Researcher: The target is the bleomycin resistance protein from Pseudomonadota: MSAARITDATPVLLVRDVVKAAAYYTDKLGFKSARFWGDPPTFTIMWRDGVALMLNQVGAGDQFRPNGAYDGRFSVYVDVTDADALHAEFQTKDADIVCAPEDQPYMMRGFQVRDLDGHLLGFGHDISRKT

The starting minibinder is: HSEFLRRAEGAMDRQVDNEGGDVPQIIADFTLLKKLLLDFKAEQIGSDAEYIALKDAAYENFGIDAVEEAVDAILNR

Predicted structure:
């Protein structure tokens, strides 16, 4: 009997309007959306390149502050094959890019995007290989 | 691979009837789909690109027809 292993994780982000949030991820970040659940809609799944994240709409009157409201902290960090190419794509799509790609001391090159609800998403690739 | 398709179809069919958006049920069925896709990939039959297409088929429509088509593309190449 093998020891238990963690095999994956899928972020679930709170949003204020799931239809508008999904449109942002589709139009600005190149994700696709699954169907919407709820009438009116309250939940969907966004995916791109086989990676998924979930959008969960808060109730009327609910308050929340994303991690980005606390000194600009990430809600999600996304591993990508080429942060420079993805950054260029997001620029053409008019995404809210917070910072341009930078080499980080932890051997990743990455940039940051803000979504409609203030979530910060980091996008980076490994730079330990020589270029 | 018939058990993969049967279990994937089950998860998708439950979501056809989940119009109210019961989030724990959505998470449970999506988690099962992820497990099934990882188990299928572990057999190392298809390319990375074909596996990504299979994931897209499973996630986009939550419908078995597209998943069956993507599995056939992997198995019959």
């Amino acid at each position: 009997m093998s020891a238990a292993r963690i095999t994956d994780a899928t972020p679930v982000l709170l949003v204020r309007d799931v239809v508008k949030a999904a449109a942002y991820y589709t139009d600005k970040l190149g994700f696709k959306s699954a169907r919407f659940w709820g009438d009116p809609p309250t939940f969907t799944i966004m995916w791109r390149d086989g990676v998924a994240l979930m959008l969960n709409q808060v109730g009327a009157g609910d308050q929340f502050r994303p991690n980005g409201a606390y000194d600009g902290r990430f809600s999600v960090y996304v591993d990508v094959t080429d942060a420079d190419a993805l950054h260029a794509e997001f620029q053409t799509k008019d995404a809210d890019i917070v910072c341009a790609p930078e080499d980080q001391p932890y051997m990743m090159r990455g940039f940051q995007v803000r979504d409609l609800d203030g979530h910060l998403l980091g996008f980076g690739h490994d730079i330990s290989r020589k270029t | 691979h018939s058990e993969f398709l049967r279990r994937a179809e089950g998860a998708m069919d439950r979501q056809v009837d989940n119009e109210g958006g019961d989030v724990p049920q959505i998470i449970a069925d999506f988690t099962l789909l992820k497990k099934l896709l990882l188990d299928f990939k572990a057999e190392q039959i298809g390319s990375d690109a074909e596996y990504i297409a299979l994931k897209d088929a499973a996630y986009e429509n939550f419908g078995i027809d597209a998943v069956e088509e993507a599995v056939d593309a992997i198995l019959n190449r």

Modeller: None of these binders has been made or tested; all structures and binding effects are predictions.

Researcher: How do the binder substitutions Q to W at position 15 and I to W at position 26, in helices 1 and 2, affect the favourability of binding?

Modeller: It is predicted to go down. Neither the starting binder nor this mutant can be placed reliably on the target, so contacts cannot explain why.

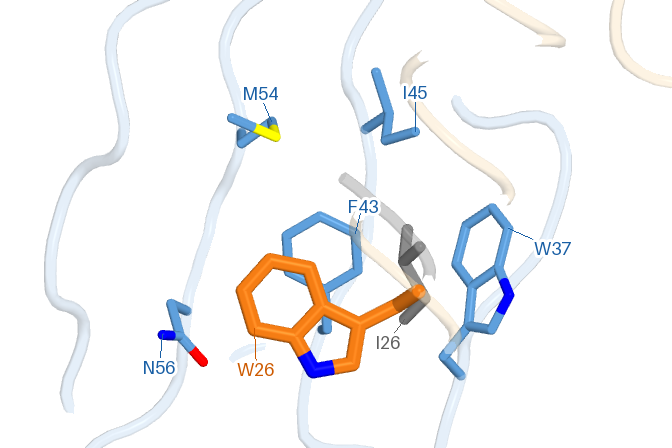
I to W at position 26, with the old side chain gray, the new one orange, and target W37, F43, I45, M54 and N56 blue. Each close-up shows one of several predicted models, with close polar atoms joined by dashes; the text goes by what most predictions agree on, which may be fewer bonds.

Researcher: Which way does affinity shift with N to D at loop position 18 and E to R at position 60, in helix 3?

Modeller: Downward, in the prediction. Placement is again uncertain, and the starting binder remains the template.

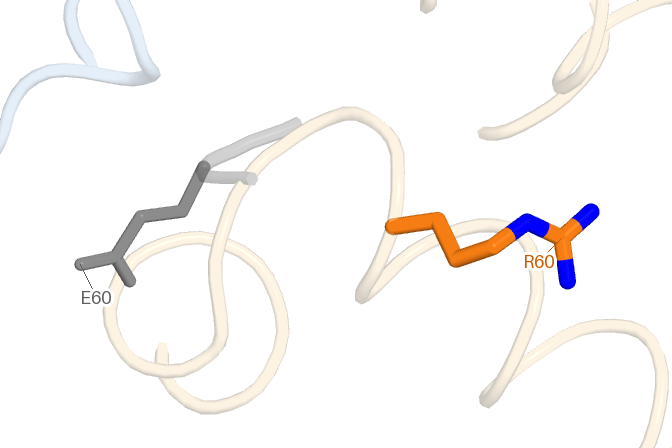
E to R at position 60, with the old binder laid onto the new pose.

Researcher: Does I to G at position 45, in a binder loop, weaken or strengthen association?

Modeller: It is predicted to strengthen it greatly, and this becomes the template. G45 makes no lasting target contact. Glycine allows unusual backbone angles, so it may help the flanking helices settle into position.

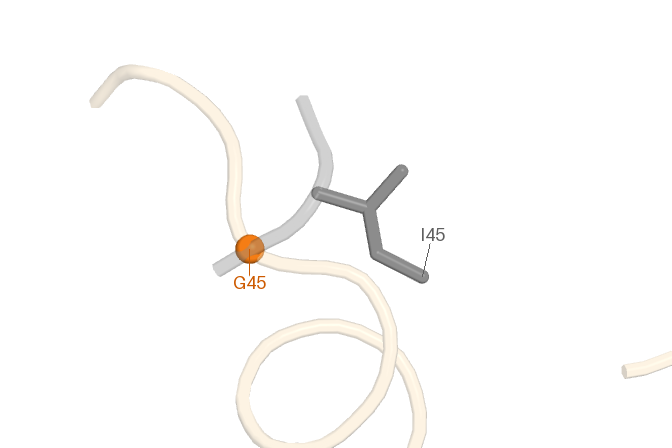
I to G at binder position 45.

Researcher: Can I order A to E at position 28 and A to Q at position 49 without losing binding? These alanines, in helices 2 and 3, have no stable target contacts.

Modeller: No, predicted binding drops sharply. The mutant has no reliable binding mode, which direct contacts do not explain.

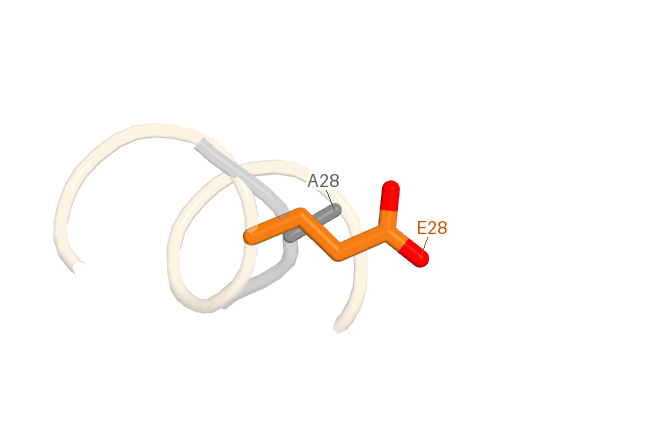
A to E at position 28.

Researcher: Would L to K at position 38 make binding any different? This helix 2 leucine has no regular target partner.

Modeller: Essentially no different, as modelled, so the template keeps leucine. The lysine hydrogen-bonds to the backbone of target T7, perhaps only repaying the cost of displacing water.

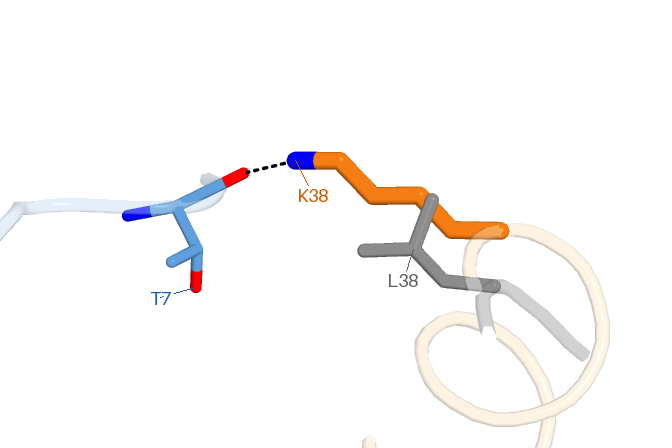
L to K at position 38, with target T7.

Researcher: How does binding respond to L to K at position 38 together with E to I at position 68, in helix 4? Neither original residue holds the target.

Modeller: Its computed favourability falls steeply, and placement becomes uncertain. Since K38 alone is neutral, I68 or the combination seems responsible. Replacing a charge with a hydrophobic group may disturb the fold.

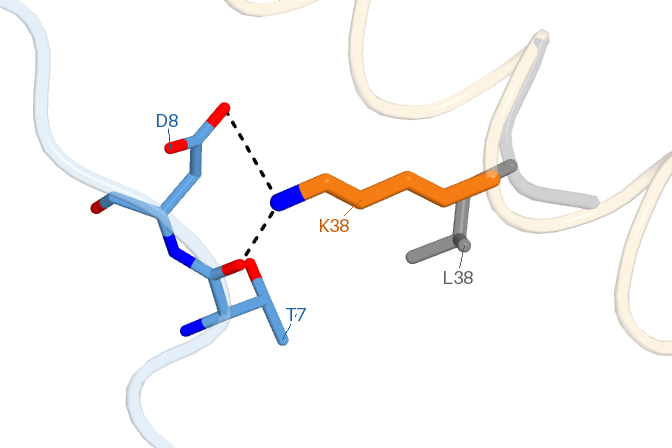
L to K at position 38, with target T7 and D8.

Researcher: Predict the affinity shift for E to Q at position 9, in helix 1, with A to Q at position 49. Both sites lack persistent target contacts.

Modeller: Predicted affinity is about unchanged, and the template stays. Neither glutamine engages the target, which probably explains it.

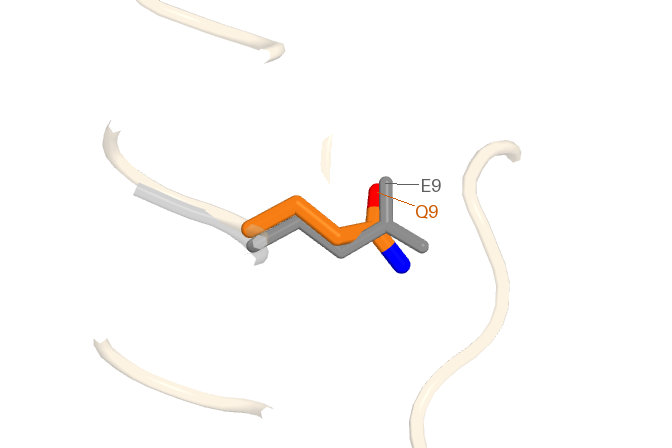
E to Q at position 9.

Researcher: Does Q to L at position 15, with L to K at position 38, weaken or strengthen association? Q15 makes a backbone hydrogen bond to target R35 and also hydrogen-bonds to target W37; L38 has no partner.

Modeller: The pair strengthens predicted association, and both enter the template. L15 lies against target W37 and makes a backbone hydrogen bond to it, while K38 bonds to the target's T7 backbone. Binder V16 gains a backbone hydrogen bond to target R35, binder F62 shifts from target I45 to A34 and R35, and binder D56 leaves the like-charged target D49. As K38 alone is neutral, leucine probably drives the gain by covering the tryptophan ring with a nonpolar surface.

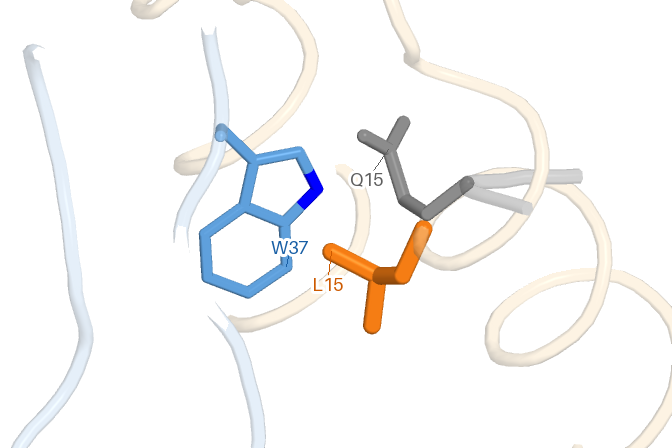
Q to L at position 15, with target W37.

Researcher: Can I safely order G to Y at position 21 and F to D at position 30? Loop residue G21 grazes target W37 and G38; F30, in helix 2, rests on target I45, A52 and M54.

Modeller: No, binding is expected to fall greatly, with no dependable pose left. A carboxylate on that hydrophobic patch is probably costly, though losing the loop glycine could also matter.

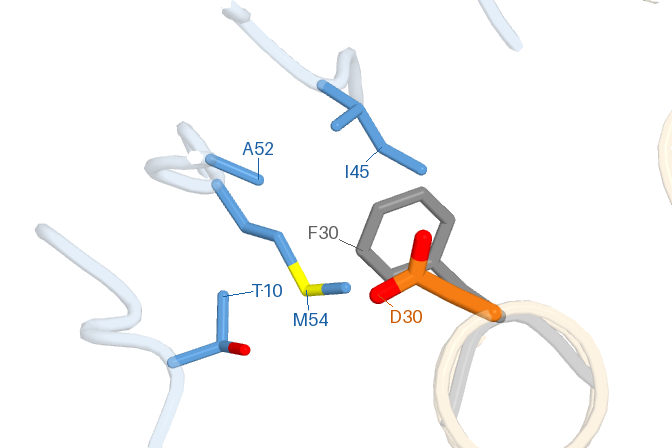
F to D at position 30, with target T10, I45, A52 and M54.

Researcher: Would E to Y at position 19 and I to R at position 52 alter binding? Loop residue E19 brushes target G38, and I52, in helix 3, leans on target D49.

Modeller: Not appreciably, by prediction, so neither is kept. Y19 only skims target G38 and D39. R52 lies against target D49 without forming a salt bridge, so the opposite charge apparently adds little.

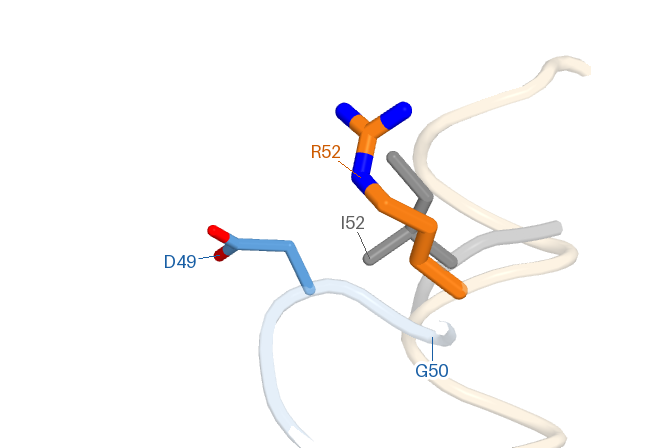
I to R at position 52, with target D49 and G50.

Researcher: How is favourability affected by V to Q at position 16 and I to V at position 26? V16 has its backbone bond to target R35, and I26 sits against target W37 and F43.

Modeller: It is essentially unaffected in the prediction, and the template stands. Those contacts persist, and binder I27 now reaches target F43. A backbone bond need not depend on the side chain, and valine seems to preserve enough hydrophobic packing.

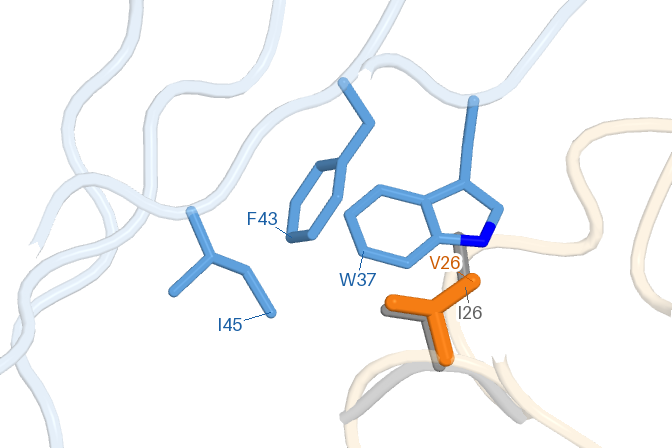
I to V at position 26, with target W37, F43 and I45.

Researcher: Where does affinity go with E to R at position 9 and I to Q at position 27? E9 has no target partner; I27, in helix 2, touches target M54.

Modeller: Downward, as computed. R9 finds no partner, and Q27 still meets target M54. Binder V16 loses its bond to target R35, binder D56 returns to target D49, and binder Y59 gains a backbone hydrogen bond to target W47. A polar amide may suit methionine poorly, but neither substitution is isolated.

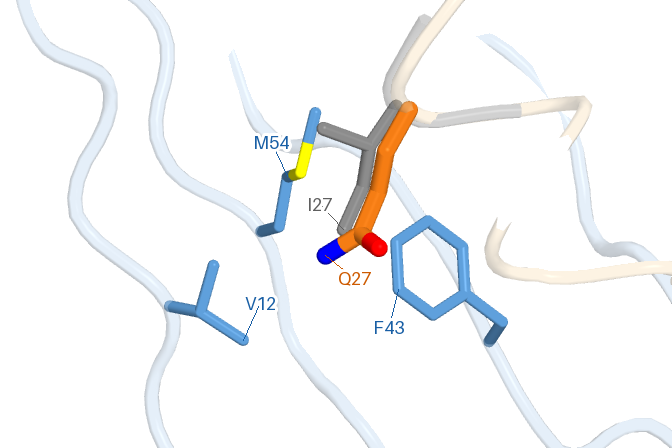
I to Q at position 27, with target V12, F43 and M54.

Researcher: Does E to Y at position 19, with I to F at position 26, weaken or strengthen association? E19 skims target G38, while I26 contacts target W37 and F43.

Modeller: It weakens predicted association greatly, leaving no trustworthy placement. Y19 is tolerated in another pairing, so I suspect F26 crowds the target's rings. That would fit valine being accepted there and the tryptophan-containing mutant faring worse.

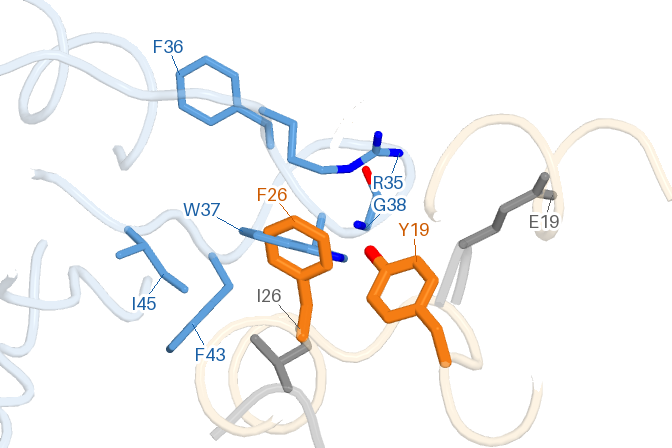
I to F at position 26 and E to Y at position 19, laid onto the template's pose, with target R35, F36, W37, G38, F43 and I45.

Researcher: Can I order I to M at position 27 and Y to R at position 59 without losing binding? I27 meets target M54, and Y59, in helix 3, rests against target W47.

Modeller: No, modelled binding drops steeply, and the pose becomes uncertain. Losing aromatic packing on the tryptophan is a plausible cause, although the more flexible methionine may contribute.

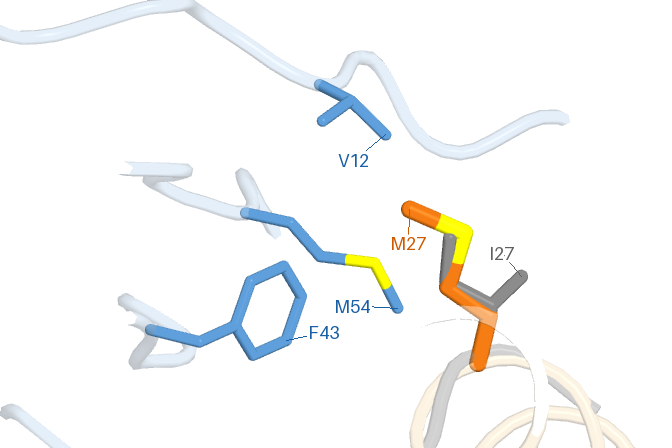
I to M at position 27, with target V12, F43 and M54.

Researcher: Would E to Q at position 9 and K to T at position 55 change binding? E9 lacks a target contact; K55, in helix 3, touches target G50 and hydrogen-bonds to its backbone.

Modeller: Yes, predicted binding is far stronger, and both join the template. Q9 stays unengaged, and T55 touches target G50 without the hydrogen bond. Binder Y51 now also meets that glycine, and binder K38 trades target T7 for a salt bridge with target D8. The shorter threonine may let the helix sit closer. Q9 appears in an earlier neutral pair, but its share here is unresolved.

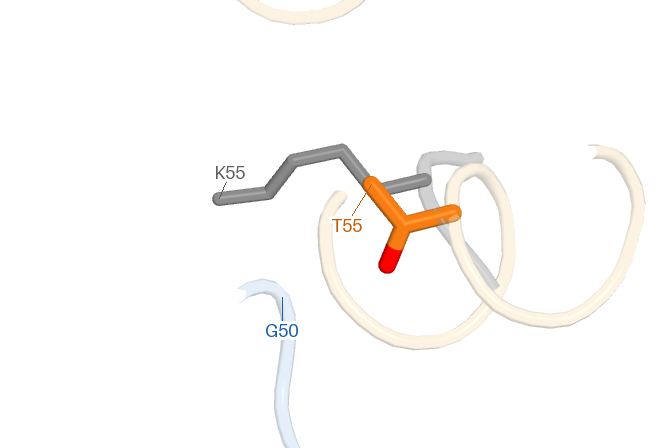
K to T at position 55, with target G50.

Researcher: How does favourability respond to H to S at position 1 and F to L at position 62, both in loops? H1 has no target partner, and F62 covers target R35 and W37.

Modeller: It is predicted to hold level, so the template stays. S1 makes no lasting contact, and L62 only grazes those two residues. Binder E60 gains contact with target W47, possibly compensating.

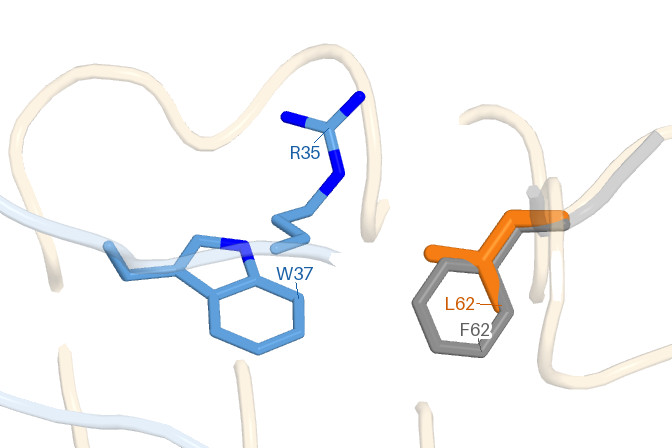
F to L at position 62, with target R35 and W37.

Researcher: On this template, which way do A to E at position 28 and A to Q at position 49 shift affinity? Both alanines still lack stable target contacts.

Modeller: Neither way, as predicted, and they are not kept. Neither new residue engages the target. The same pair is very damaging on an earlier template, so the improved interface may be more tolerant.

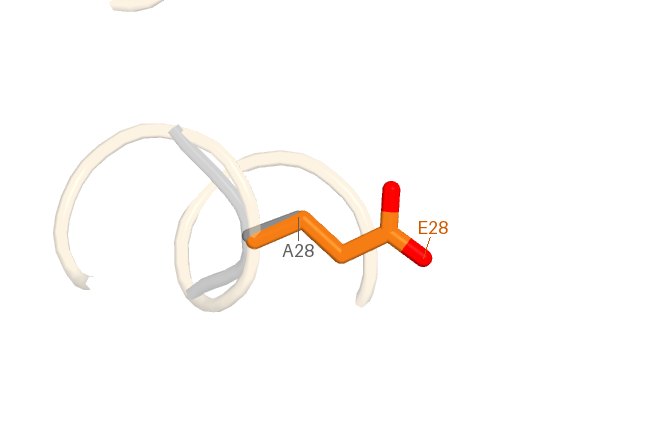
A to E at position 28.

Researcher: Which design is best overall?

Modeller: With Q9, L15, K38, G45 and T55, this one has a confidently modelled interface and far better predicted binding than the start: HSEFLRRAQGAMDRLVDNEGGDVPQIIADFTLLKKLLKDFKAEQGGSDAEYIALTDAAYENFGIDAVEEAVDAILNR

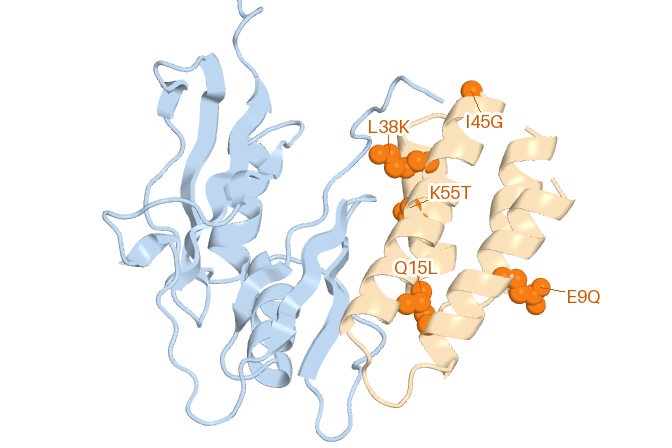
The final complex, with the target pale blue, the binder pale orange and the substituted side chains as orange spheres.

Researcher: What does this target want from a binder?

Modeller: The predictions favor a hydrophobic centre: aliphatic L15, V23, I26 and I27 against target W37, F43 and M54, aromatic F30 on target I45, A52 and M54, and Y59 on target W47. Around it, binder K34 and K38 pair with target D8, binder D56 hydrogen-bonds to target W47, and binder Y51 and compact T55 meet target G50. They also favor glycine at binder position 45, although it has no lasting target contact.

Judging from paired substitutions, they disfavor large rings at binder position 26, polar or charged replacements at 27, 30 and 59, and isoleucine at 68.